# Nanobody side chains at the helical face of a bacterial HPt domain

The site on this bacterial HPt domain-containing protein posed a mixed chemical problem. Its helices presented hydrophobic side chains beside glutamines, arginines and a glutamate, so a binder had to cover nonpolar surface without stranding polar groups. All structures and outcomes here came from computation, and no affinity was measured.

Target sequence: MASLSSEPRITAPALDRPIDLVHLSRVAFGDRALEREVLGLFMRQSAIQLDRLKGARTAQTFGVAAHTLKGSALGIGAQHVAIIAAEAEALAGQHDTAEAFEVLARLEARVAESHLYISQLLAGGH

Starting nanobody: QVQLVESGGGLVQAGGSLRLSCAASGFTFIPFWMYWYRQAPGKEREWVAAIMAFGLYTEYADSVKGRFTISRDNAKNTVYLQMNSLKPEDTAVYYCYVEDEEEYWGQGTQVTVSA

This is the structural model for those sequences.
Amino acid sequence: MASLSSEPRITAPALDRPIDLVHLSRVAFGDRALEREVLGLFMRQSAIQLDRLKGARTAQTFGVAAHTLKGSALGIGAQHVAIIAAEAEALAGQHDTAEAFEVLARLEARVAESHLYISQLLAGGH
Amino acid sequence: QVQLVESGGGLVQAGGSLRLSCAASGFTFIPFWMYWYRQAPGKEREWVAAIMAFGLYTEYADSVKGRFTISRDNAKNTVYLQMNSLKPEDTAVYYCYVEDEEEYWGQGTQVTVSA
Repeated sequence: MASLSSEPRITAPALDRPIDLVHLSRVAFGDRALEREVLGLFMRQSAIQLDRLKGARTAQTFGVAAHTLKGSALGIGAQHVAIIAAEAEALAGQHDTAEAFEVLARLEARVAESHLYISQLLAGGH
Repeated sequence: QVQLVESGGGLVQAGGSLRLSCAASGFTFIPFWMYWYRQAPGKEREWVAAIMAFGLYTEYADSVKGRFTISRDNAKNTVYLQMNSLKPEDTAVYYCYVEDEEEYWGQGTQVTVSA
């Protein structure tokens, strides 16, 4: 017998969206072509910086990549990525520790989440 | 092929202004970030300012905040650095920089600020 009396509550995507679309619209002055173009550029930039974080051999290289990813995410409203990138930036002096690797794993997940969301937005066109 | 070409450097008295330009060509994508760096004689190259695609976000080194303004014209694929209230310690070779899959540097333009 299925427990049909308790359906999972849907998450409120607007409250926990990977991209704050209100923020993006504000900084792009409502220009939808500009918004779409910068979102595509963010996907490319975030992948590059994530690769650099994963390959970083020094605290400086790690810190610069984390800072750049944080700034990129803040600029377009990718709040989930920005939060974890800030955690990574704070760990630059410990870049080769288990704690840093755990933060990078979470960061990779949030970047992938943002990429999927952006891809859906760009494919939908609405 | 990617090229970055700086211009606008020169000799100026303290308190004066200069505007640097960097014309970028050969990129497949609009660079997400464009940067200015500088290197004074005998010192390491240091970051000065950064600007995001379409000018959506800017950031400055503390030493230049309030005096320098970075801007870009995406249609011309050009980044600018307006330098006001120049000081002798601003004397350096100024470099345009783009980080994409690879790092790209311009040739640099000399800025000399006399007392």

Residues are numbered sequentially along each chain, without an antibody numbering scheme. Each trial mutated the binder and was compared with the baseline, the best design up to that point.

## CDR2 and the acidic residues of CDR3

Trial 1 combined F54L in CDR2 with E99Q in CDR3, and the predicted effect on binding was detrimental. F54 had rested against target L34, E37, V38 and L41, whereas the smaller leucine reached only the first two. Q99 gave up the salt bridge to target R52 but stayed against that residue and hydrogen-bonded to target Q49. Either mutation could have contributed to the loss.

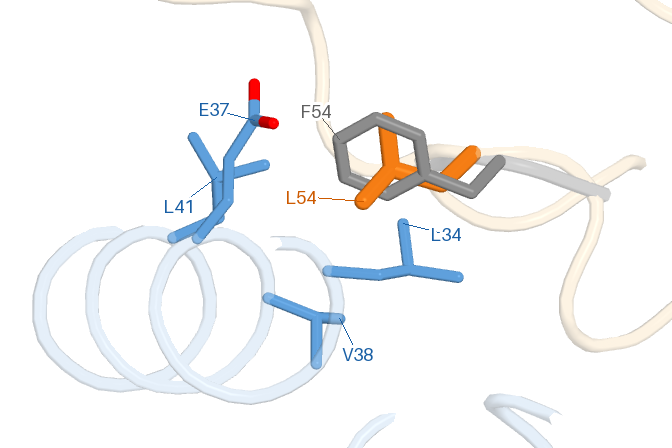
F54L beside target L34, E37, V38 and L41, with the old side chain gray, the new one orange and target residues blue. These views use one predicted model apiece and draw its polar contacts as dashes; the discussion ignores those that don't recur across predictions.

Trial 2 paired F54L with A50N, also in CDR2, and the computed effect on binding was strongly negative. The variant could not be placed reliably on the target. A50 had made no persistent target contact, so the contacts left the asparagine's role unexplained.

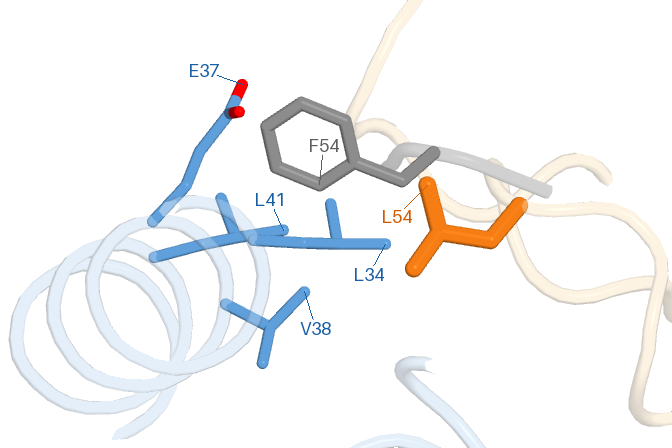
F54L with target L34, E37, V38 and L41.

With F54W and E99N in trial 3, predicted affinity fell steeply. Despite its size, tryptophan lost target V38 and L41, suggesting a poor fit. N99 replaced the salt bridge with a hydrogen bond to target R52 and made a backbone hydrogen bond with target Q45. Binder W33 gained packing against target S72, but this did not compensate.

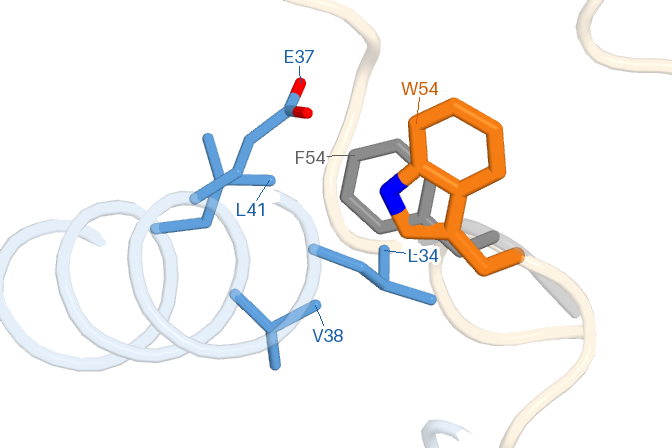
F54W with target L34, E37, V38 and L41.

In trial 4, the CDR3 mutation D100H was predicted to weaken binding greatly. D100 had formed a salt bridge with target R44 and a backbone hydrogen bond with target R52. The largely neutral histidine could not supply that charge pairing, and no dependable pose emerged.

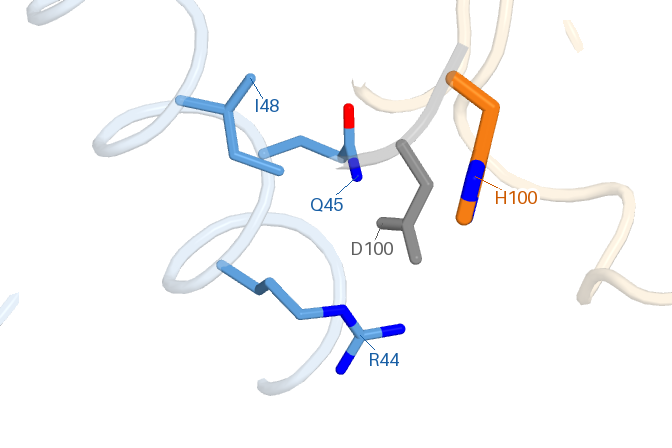
D100H near target R44, Q45 and I48.

The change in trial 5 was D100N, and the modelled hold on the target was far looser. The pose was again uncertain. Because asparagine nearly matches aspartate in shape, the two trials together suggested that the negative charge mattered here.

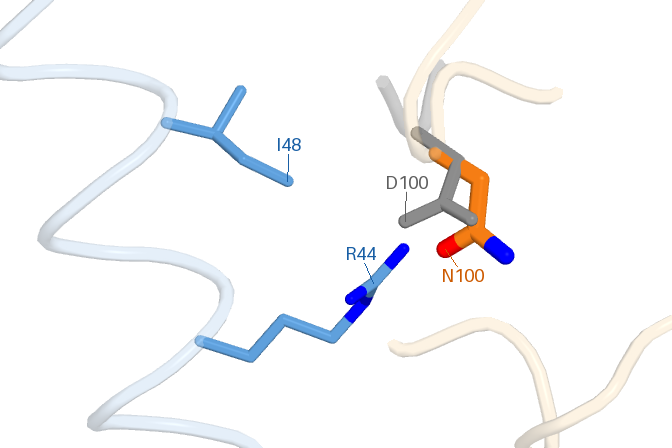
D100N overlaid on the baseline pose, near target R44 and I48.

## The CDR2 turn and neighboring CDR1

Trial 6 introduced F54L with G55P, and the predicted effect on binding was favorable. L54 left target E37 and L41 and settled among target V27, A28, L34, V38 and I76, a wholly nonpolar setting suited to leucine. Binder F29, I30 and M52 gained contacts with target L41, E37 and S72, respectively, while binder L56 lost target V38.

Neither glycine nor proline at position 55 made a lasting target contact. Proline restricts the backbone and may have reshaped the turn, but neither mutation was tested alone. Both entered the baseline.

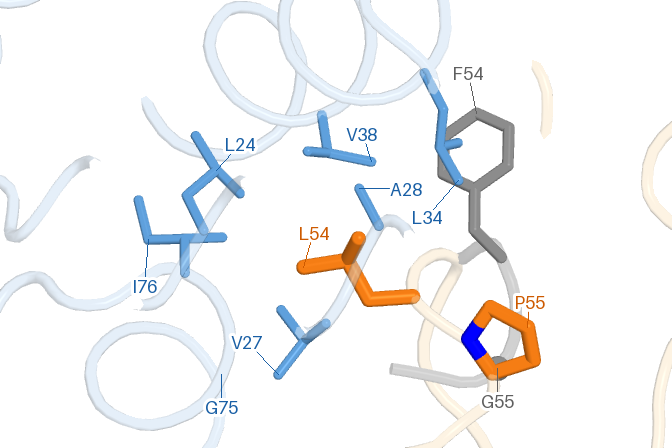
F54L and G55P, with the earlier binder overlaid on the new pose, near target V27, A28, L34, V38 and I76.

In trial 7, the computed effect of W33Y in CDR1 was strongly negative. W33 had lain against target G71 and hydrogen-bonded to target S72, whereas the variant had no reliable pose. Glycine leaves room for a broad ring to approach a helix, and tyrosine probably could not reproduce both the indole's coverage and its hydrogen-bond geometry.

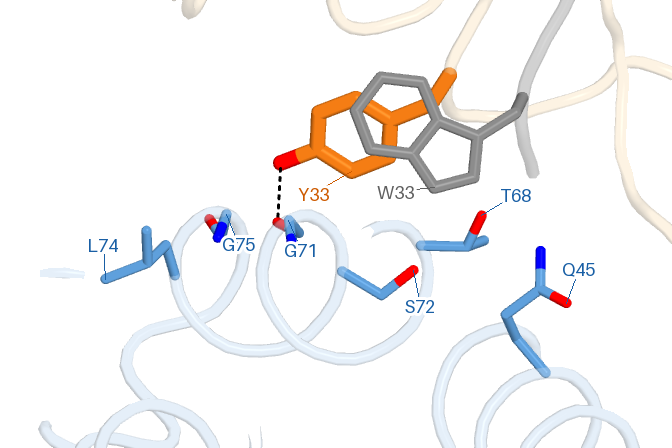
W33Y near target T68, G71 and S72.

When the binder carried A53G and E99D in trial 8, its expected affinity dropped sharply. No arrangement could be modelled with confidence. Glycine removed the CDR2 methyl group that had grazed target L34, V38 and L41, while aspartate kept the charge of E99 with less reach toward target R52. The two effects could not be separated.

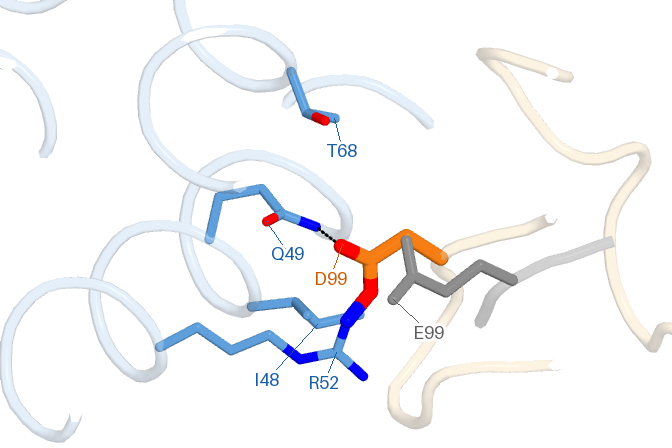
E99D near target I48, Q49 and R52.

In trial 9, A53V with Y57H, both in CDR2, was predicted to weaken binding severely. Valine added bulk at a lightly contacting position. Histidine replaced a tyrosine that had hydrogen-bonded to target H23 and lain against target V27 and G75. Without a trustworthy pose, this trial alone implicated neither mutation specifically.

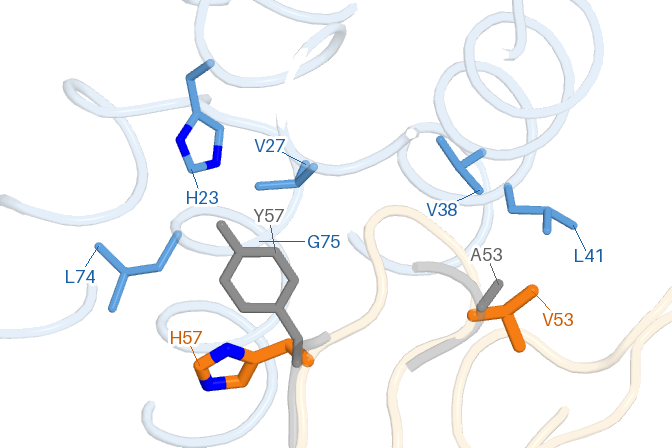
Y57H and A53V overlaid on the baseline pose, near target H23, V27, V38, L41 and G75.

Trial 10 made the change L54Y, and the modelled hold became much looser. The variant's placement was uncertain. Although phenylalanine had been accommodated in the starting design, the nonpolar site now occupied by leucine may have suited neither a rigid ring nor its hydroxyl.

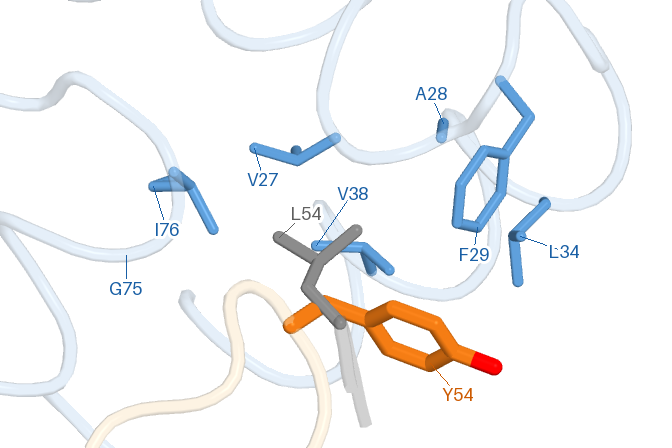
L54Y among target V27, A28, L34, V38 and I76.

Trial 11 combined I30V and Y35F in CDR1, with a strongly detrimental predicted effect. I30 had packed against target E37 and L41, which the shorter valine only brushed. Removing the hydroxyl of Y35 ended its slight contact with target T68, and binder E101 also lost packing against target R44. The small losses may have added up.

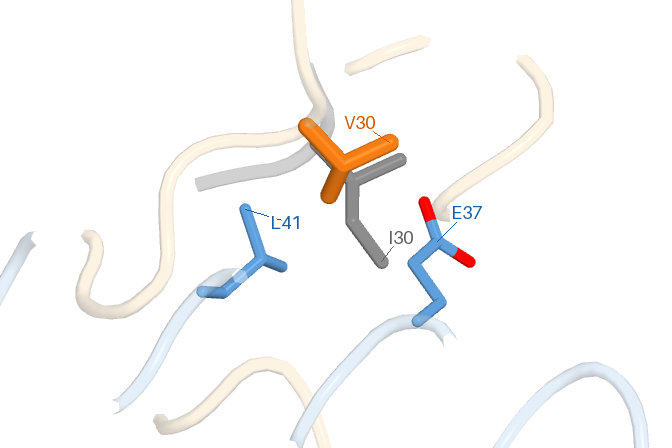
I30V beside target E37 and L41.

## The polar edge and the hydrophobic center

Trial 12 tested E99Q alone, and its computed effect on binding was positive. Glutamate had formed a salt bridge with target R52. Glutamine stayed against that arginine and hydrogen-bonded to both it and target Q49, plausibly because an amide can donate as well as accept. The mutation was carried forward, although it had belonged to an unfavorable pair in trial 1.

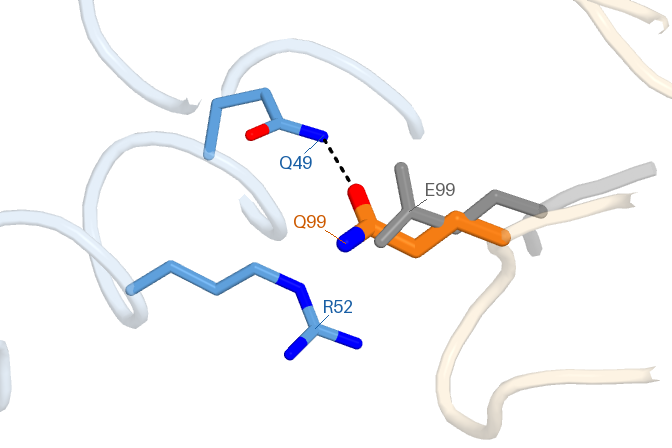
E99Q with target Q49 and R52.

With A53E in trial 13, predicted affinity fell steeply. No reliable pose was obtained. Alanine had sat at the edge of target L34, V38 and L41, where a carboxylate would probably shed water without finding a compensating partner.

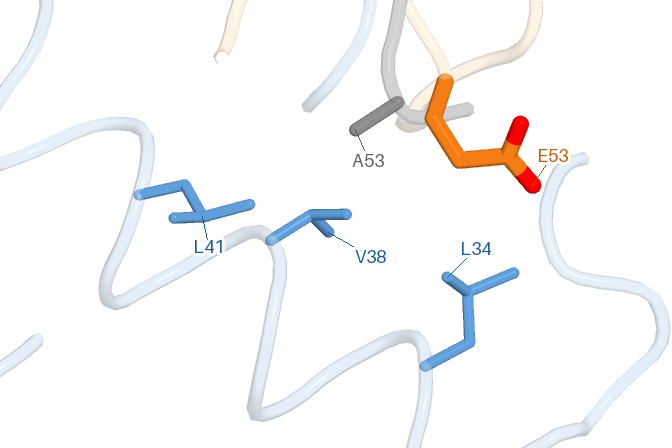
A53E overlaid on the baseline pose, near target L34, V38 and L41.

In trial 14, the CDR1 mutation F32Y was predicted to weaken binding greatly. F32 had nestled among target L41, F42, Q45, S72 and I76. The variant's pose was unresolved, but such enclosed surroundings probably left no room for an added hydroxyl.

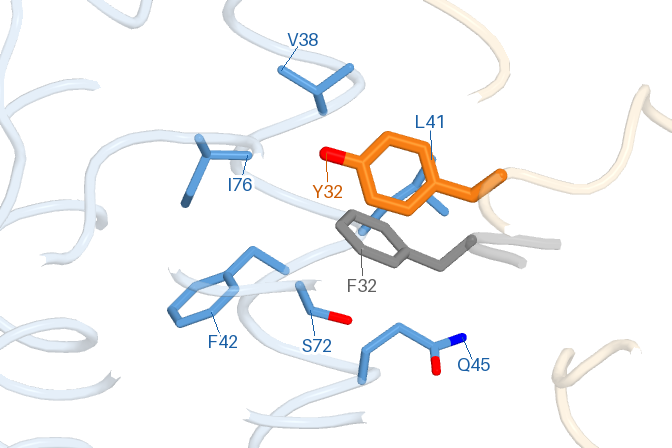
F32Y among target L41, F42, Q45, S72 and I76.

The change in trial 15 was A53V alone, and the modelled hold was tighter. Valine turned alanine's glancing contacts with target V38 and L41 into firm packing, although binder F32 lost target I76. The branched nonpolar side chain apparently filled spare space, and it joined the baseline. This pointed to Y57H as the likelier liability in trial 9, though that baseline had lacked E99Q.

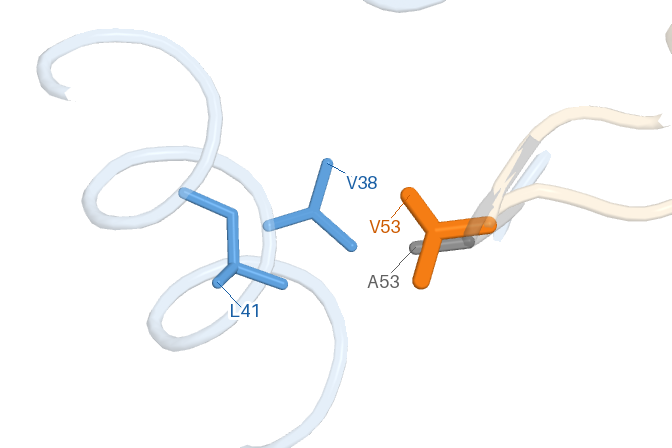
A53V against target V38 and L41.

In trial 16, the predicted effect of E101R in CDR3 was essentially neutral. E101 had formed a salt bridge with target R44, whereas arginine put a like charge close to it. Packing against target I48 persisted, and binder L54 regained contact with target V27. The contacts did not clearly explain why charge reversal was tolerated. The baseline kept E101.

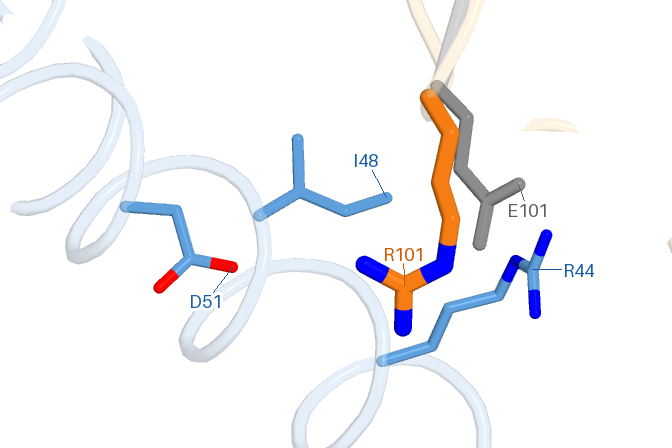
E101R near target R44, I48 and D51.

Trial 17 paired L54K with Y57R, and the computed effect on binding was strongly negative. The variant could not be positioned confidently. Lysine brought charge to a position that had faced target A28, L34, V38 and I76. Arginine replaced the tyrosine that had hydrogen-bonded to target H23 and the backbone of target G75. Either could have disrupted the interface.

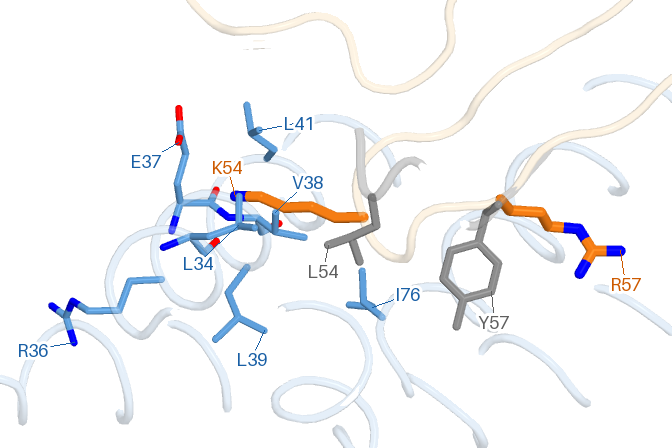
L54K and Y57R overlaid on the baseline pose, near target L34, E37, V38 and I76.

## The complete interface

The best design overall came from trial 15 and carried A53V, F54L, G55P and E99Q. It was predicted to bind far better than the starting nanobody, with a confidently modelled interface.

Final sequence: QVQLVESGGGLVQAGGSLRLSCAASGFTFIPFWMYWYRQAPGKEREWVAAIMVLPLYTEYADSVKGRFTISRDNAKNTVYLQMNSLKPEDTAVYYCYVQDEEEYWGQGTQVTVSA

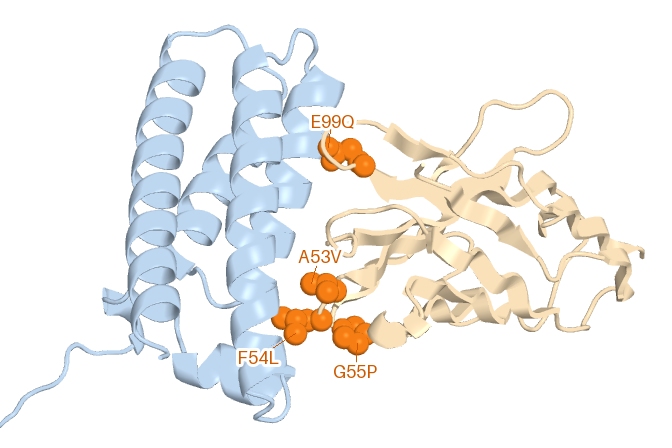
The final complex, with the target pale blue, the binder pale orange and side chains that differ from the start as orange spheres.

The predictions favored closely fitted nonpolar side chains over the target's hydrophobic patch: binder F32 against target L41 and F42, V53 against target V38 and L41, and L54, accompanied by P55, against target A28, L34, V38 and I76. They also favored keeping binder W33 over target G71 and S72 and, on evidence from paired mutations, I30 at target L41 and Y57 at target H23 and G75.

At the polar edge, the predictions favored a negative charge at binder position 100 for target R44 and a glutamine at position 99 bridging target Q49 and R52. Position 101 tolerated either charge tested. The changes to avoid were tyrosine at binder positions 32, 33 or 54, an uncharged residue at position 100, and charge facing the hydrophobic patch, most clearly at position 53.